Target, the Holliday junction resolvase RecU: MQGIPVCFDAKECNTDTFPLQNIHEHQVKFMEDFEKQGGIAFFLVSFTARDEFYYLRLAELLKFWNRAKEGGRKSFRREELDPSFFLSVERGVLVPYLTGLQRDLDMRD

Starting binder: RRFNLGMIAVFEYDPNDPDLEKKAERFAEQVAIVVHSFLERYAEELGIDVSDLRVSIEYDEDGNLRITLESKDVYIELVAKPKDNVFIVEI

All structures and binding effects here were computed, not measured.

## Variant 1: Q30M

Binder Q30, in the first helix, hydrogen-bonded to the backbone of target Q37. Under Q30M, predicted affinity fell sharply, so the start remained the running best. Methionine lay against target P5, F34, Q37 and G38, while binder R41 left target K29. The added packing may not have repaid the lost hydrogen bond in this setting.

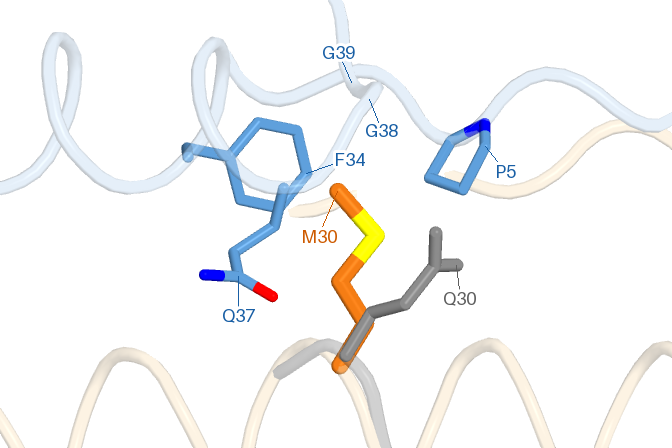
Q30M near target P5, F34, Q37 and G38, with the old side chain gray, the new one orange and target residues blue. In every panel, a dashed line is a polar contact in that particular model; the description keeps to bonds found in a majority of the models.

## Variant 2: L5R+E12M

Binder loop residue L5 touched target H26 and F30 and made a backbone hydrogen bond to Q27. E12, on the first strand, touched target Q2 and paired backbones with G3. Computationally, the variant bound less well than the running best and was dropped. M12 added target M1 and L98, but R5 found no stable contact. Losing leucine's hold was a plausible cost, though neither mutation was tested alone.

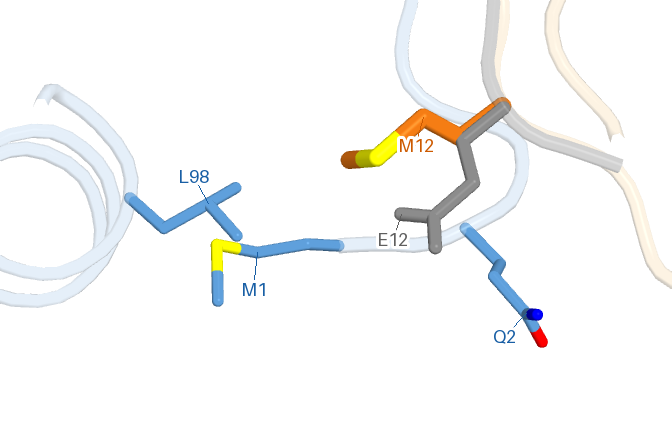
E12M beside target M1, Q2 and L98.

## Variant 3: A9E+I91Y

Binder A9, on the first strand, grazed target V6, C7 and F34, and the terminal I91 rested on target F30. The variant probably bound far worse and was discarded. No reliable complex emerged. Both mutations brought polar groups toward a nonpolar surface, so either could have been responsible.

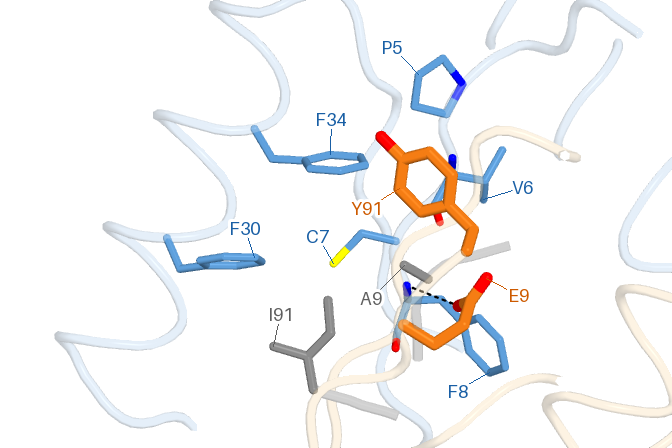
A9E+I91Y with target V6, C7, F30 and F34.

## Variant 4: I8K+I33T

Binder I8 paired backbones with target F8 and leaned on its side chain, while helix residue I33 touched target Q37. The pair strengthened predicted binding and became the running best. K8 and T33 kept those contacts, as lysine's long hydrocarbon stem and threonine's methyl group can. Binder R41 also came near the like-charged target K36. The contacts did not explain the gain or show which mutation supplied it.

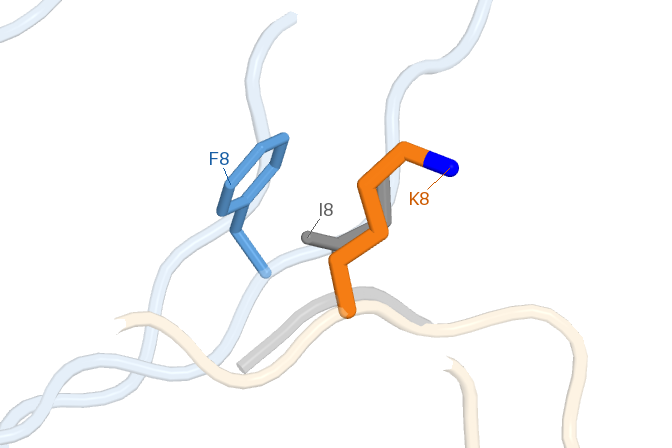
I8K beside target F8.

## Variant 5: A9E

Binder A9 still only brushed target V6, C7 and F34. Under A9E alone, computed affinity dropped steeply, and the running best stood. Again there was no trustworthy pose. Glutamate probably put a charge where it could find neither water nor a partner, which could also account for variant 3.

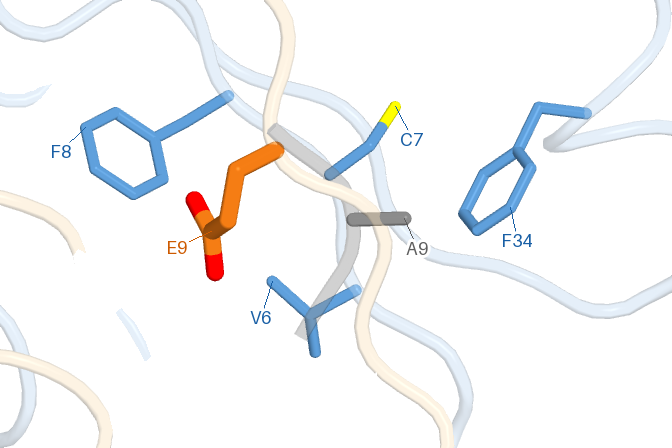
A9E among target V6, C7, F8 and F34.

## Variant 6: V34I+R41Y

In the binder's helix, V34 sat against target F30, D33, F34 and Q37, and R41 formed a salt bridge with target D33, close to K36. Modelled binding compared very poorly with the running best, and neither mutation was kept. I34 retained valine's neighbors, while Y41 touched target K29 and could not form the salt bridge. That loss was a likely cost, although crowding by isoleucine remained possible.

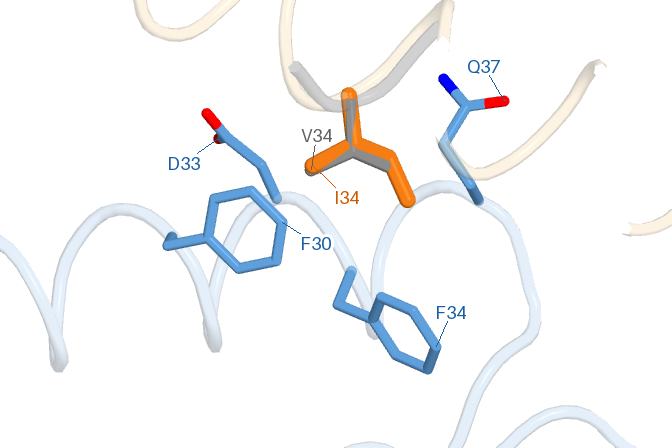
V34I against target F30, D33, F34 and Q37.

## Variant 7: M7T+V10L

On the binder's first strand, M7 reached target F8, Q27, F30 and M31, and V10 paired backbones with target V6. The variant was expected to bind much worse and was set aside. L10 kept its pairing and added packing on target V6 and F8. T7 touched target C7 and hydrogen-bonded to Q27, but was probably too short and polar to replace methionine in that hydrophobic patch.

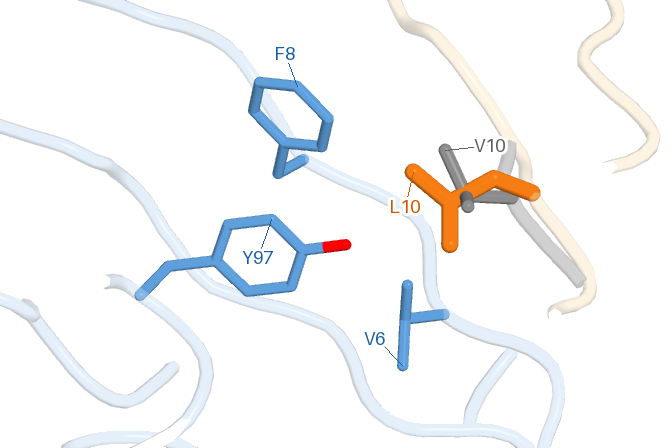
V10L near target V6, F8 and Y97.

## Variant 8: F27Y

Binder F27, in the first helix, rested on target P5. F27Y greatly weakened predicted binding and was not retained. Tyrosine still met P5, but binder Q30 lost its hydrogen bond, V34 left target D33, and the backbone bonds from the binder's loop to target H26 and Q27 rearranged. Accommodating the hydroxyl may have shifted the whole fit.

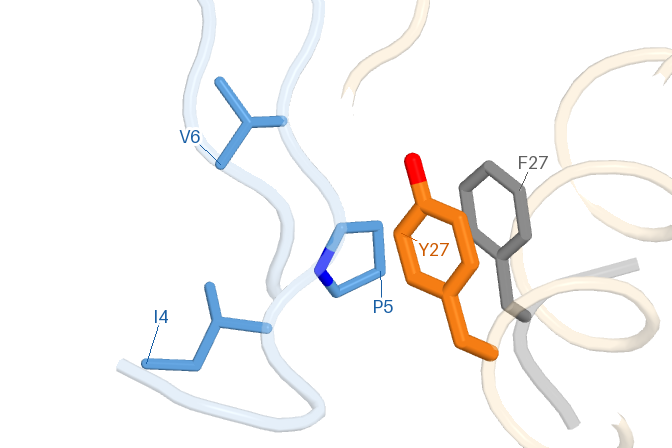
F27Y beside target I4, P5 and V6.

## Variant 9: V34N

Binder V34 contacted target F30, D33, F34 and Q37. Under V34N, predicted affinity held about steady, and the running best was unchanged. Asparagine still packed on F30, D33 and F34, and hydrogen-bonded to Q37 and the F30 backbone. A compact polar residue seemed acceptable here when its amide had partners.

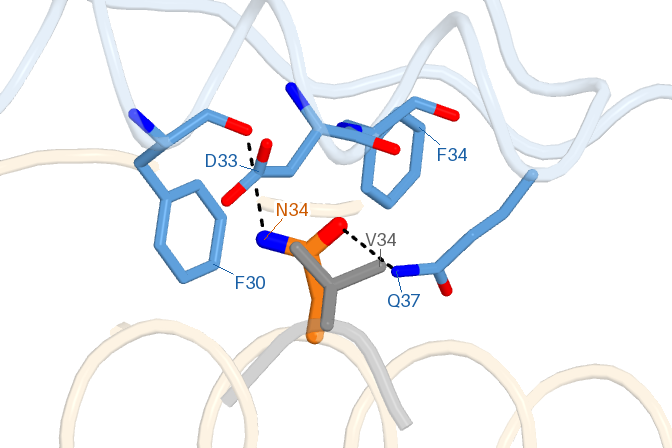
V34N among target F30, D33, F34 and Q37.

## Variant 10: E12Q+V34M

Binder E12 paired backbones with target G3, and V34 faced target F30, D33, F34 and Q37. Computationally, the variant bound far less well than the running best and was dropped. Both new residues kept those contacts, but binder Q30 lost its hydrogen bond to target Q37. The longer methionine may have pushed the helices apart, though E12Q could have contributed.

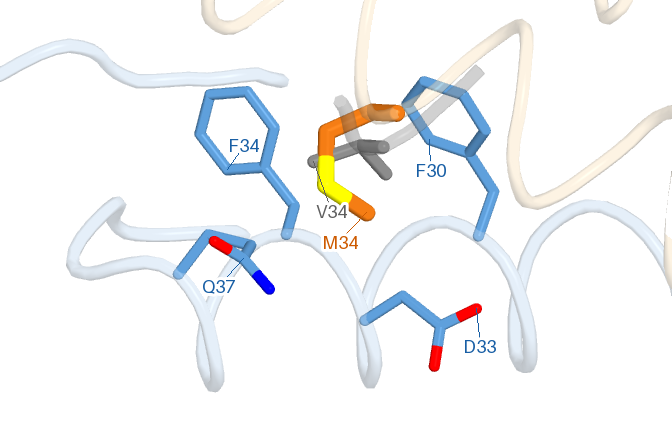
V34M against target F30, D33, F34 and Q37.

## Variant 11: K8I+V34M

Binder K8 paired with and packed against target F8, while V34 met the target helix around F30 and F34. The variant probably bound much worse, so K8 and V34 stayed. It gave no dependable pose. Since I8 had been compatible with docking in the starting binder, suspicion fell on the bulk of M34, although the reversal may have added to the loss.

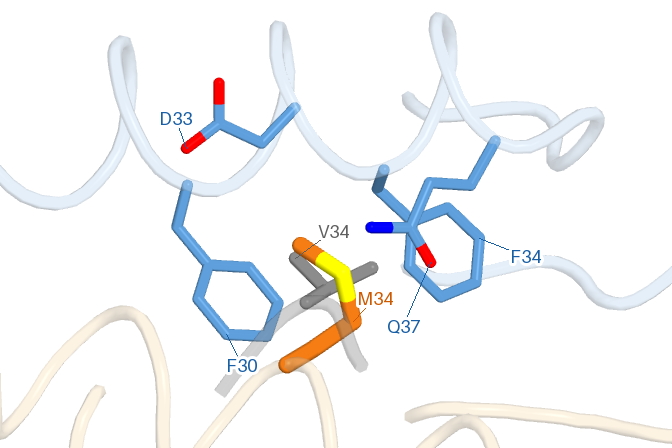
V34M with target F30, D33, F34 and Q37.

## Variant 12: Q30A+T33N

Binder Q30 hydrogen-bonded to the backbone of target Q37, and T33 touched the same residue. The pair weakened modelled binding and was not carried forward. N33 made its own hydrogen bond to Q37, but A30 hardly reached it. Alanine may have left position 30 with neither a polar bond nor useful packing.

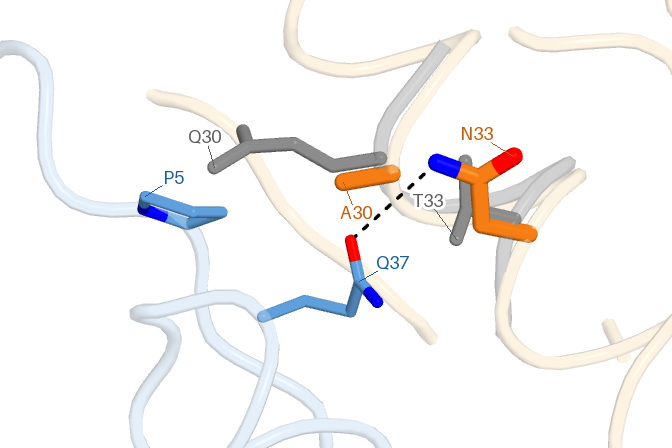
Q30A+T33N near target P5 and Q37.

## Variant 13: A9G+E12D

Binder A9 lightly touched target V6, C7 and F34, and E12 paired backbones with target G3. Under these mutations, predicted affinity fell heavily, and both were discarded. No credible complex was obtained. Glycine and aspartate both favor strands poorly, so either might have loosened the edge that paired with the target.

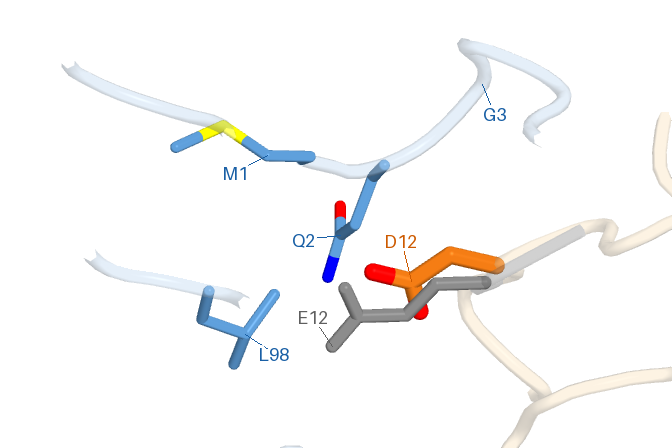
E12D laid onto the running best's pose, near target M1, Q2, G3 and L98.

## Variant 14: M7W+E12V

Binder M7 nestled among target F8, Q27, F30 and M31, and E12 bonded to the backbone of target G3. Computed binding was far below that of the running best, which stood. The pose was too uncertain to read contacts from. Tryptophan's rigid rings may not have fitted a space that suited flexible methionine, but this pair could not separate the two mutations.

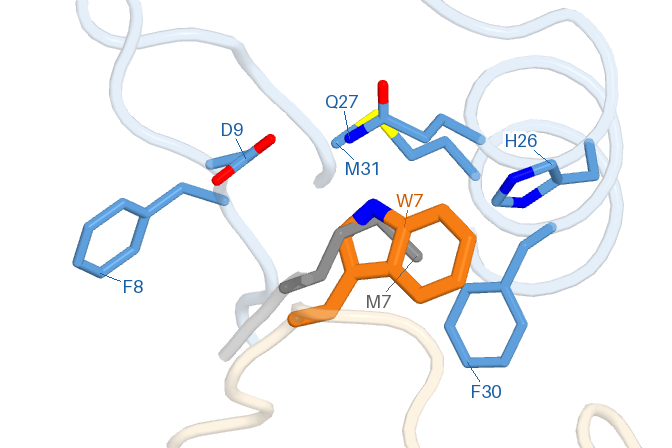
M7W among target F8, Q27, F30 and M31.

## Variant 15: M7Q+V10I

Binder M7 contacted target F8, Q27, F30 and M31, and V10 paired with target V6. The variant was predicted to bind much worse and was dropped. I10 added packing on target V6 and F8, while binder Q7 touched only target C7 and M31. Glutamine has roughly methionine's length, so hydrophobic character probably mattered too. As in variant 7, however, a larger residue at position 10 could have shared the blame.

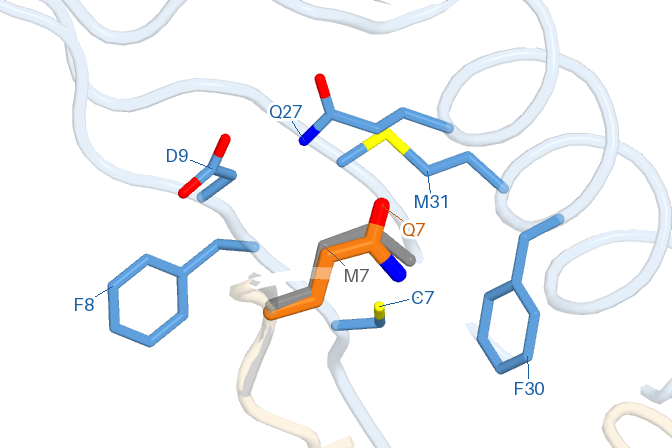
M7Q near target C7, F8, F30 and M31.

## Variant 16: A9F+E12Q

Binder A9 skimmed target V6, C7 and F34, and E12 paired with target G3. The mutations weakened predicted binding and were not kept. F9 packed on target C7, F30 and F34, and Q12 held the pairing and touched target Q2, but binder V34 lost target Q37. The site seemed to admit a ring more readily than a charge, perhaps at the price of displacing the helix. The share due to E12Q was unknown.

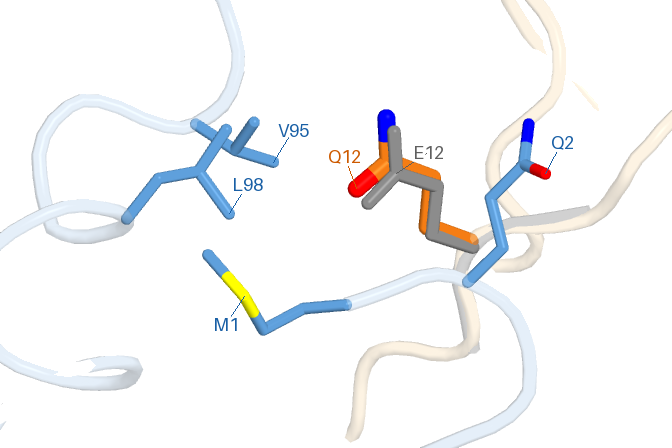
E12Q near target M1, Q2, V95 and L98.

## Variant 17: Q30M

Binder Q30, now in a design carrying K8 and T33, still hydrogen-bonded to the backbone of target Q37. Under Q30M, predicted affinity rose, and this variant became the running best. Methionine packed on target P5, F34 and Q37, and binder R41 was not displaced from target K29 as it had been in variant 1.

The same mutation had been very costly there, so its value depended on I8K, I33T or both. T33 lay about one helical turn away, and its smaller side chain may have let methionine settle, though the similar contacts of M30 in the two variants left this uncertain.

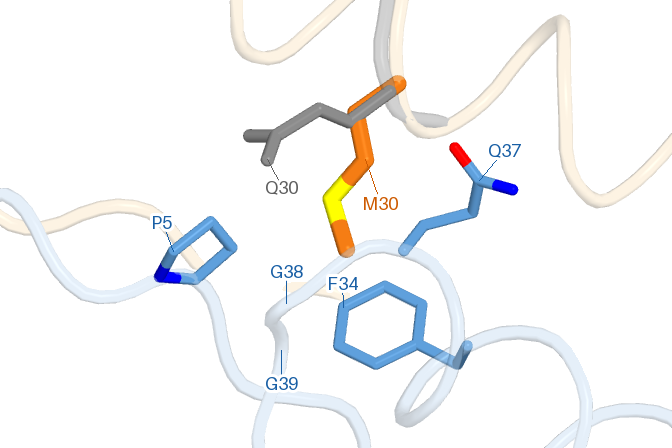
Q30M near target P5, F34, Q37 and G38.

## Variant 18: E12V

Binder E12 touched target Q2 and paired backbones with G3. Computationally, E12V bound comparably to the running best and was not adopted. Valine kept both interactions, and binder D84 picked up target L94. The position apparently needed its backbone pairing more than its charge, which pointed to M7W as the likelier problem in variant 14.

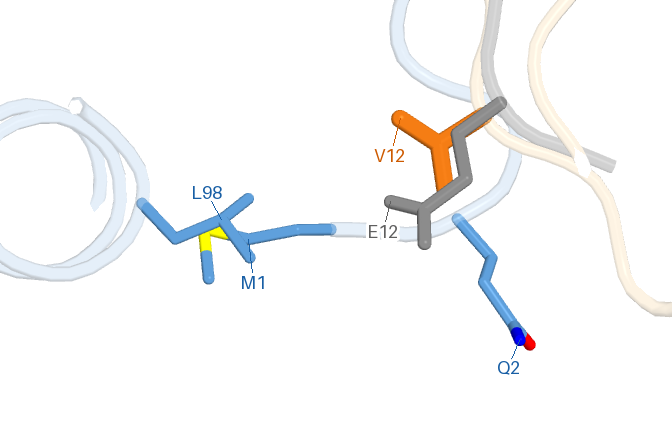
E12V beside target M1, Q2 and L98.

## Variant 19: E12D+V35H

Binder E12 met target Q2 and G3, and helix residue V35 rested on target F30. The variant probably bound far worse and was discarded. As with the earlier E12D pair, no convincing pose appeared. Aspartate may have disturbed the strand, or the larger, polar histidine may have fitted badly against F30.

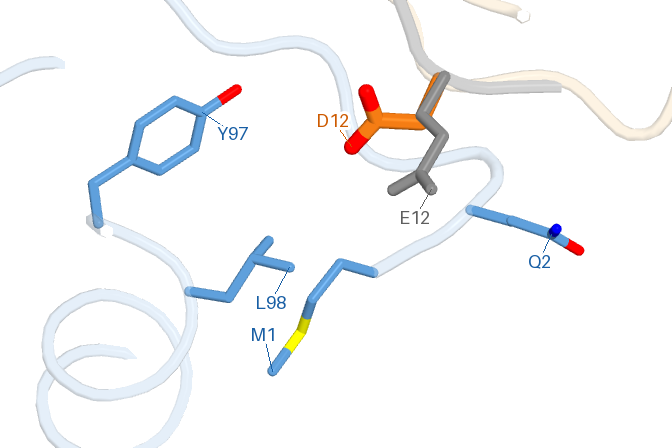
E12D laid onto the running best's pose, near target M1, Q2, Y97 and L98.

## What the predictions favor

The best design was variant 17, carrying I8K+Q30M+I33T, and it was predicted to bind far better than the start, with a confidently modelled interface.

Final binder: RRFNLGMKAVFEYDPNDPDLEKKAERFAEMVATVVHSFLERYAEELGIDVSDLRVSIEYDEDGNLRITLESKDVYIELVAKPKDNVFIVEI

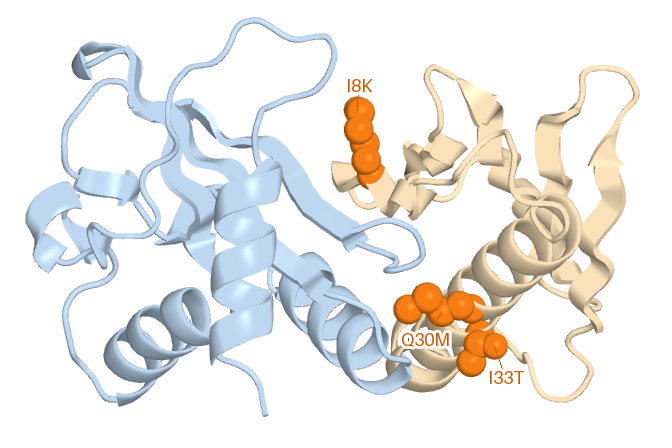
The final complex, with the target pale blue, the binder pale orange and side chains that differ from the start as orange spheres.

The predictions favored a binder strand whose positions 8, 10 and 12 paired backbones with target F8, V6 and G3. Lysine suited position 8 alongside T33, and glutamate or valine served at 12. Flexible, hydrophobic M7 and small, uncharged A9 were never bettered, and enlarging V10 did not rescue changes at 7.

They also favored nonpolar cover for target F30, supplied by binder L5, M7, V34, V35, F38 and I91. Along the binder's helix, the preferred arrangement had phenylalanine at 27 on target P5, a compact valine or asparagine at 34, and arginine at 41 bridging to target D33. Methionine at 30 helped only once K8 and T33 were present.

The clearest things to avoid were glutamate at binder position 9 and tyrosine at 27. Evidence from paired mutations also argued against polar or bulky residues at 7, aspartate at 12, larger residues at 34, and giving up L5 or R41. Extra contacts alone were a poor guide to predicted affinity.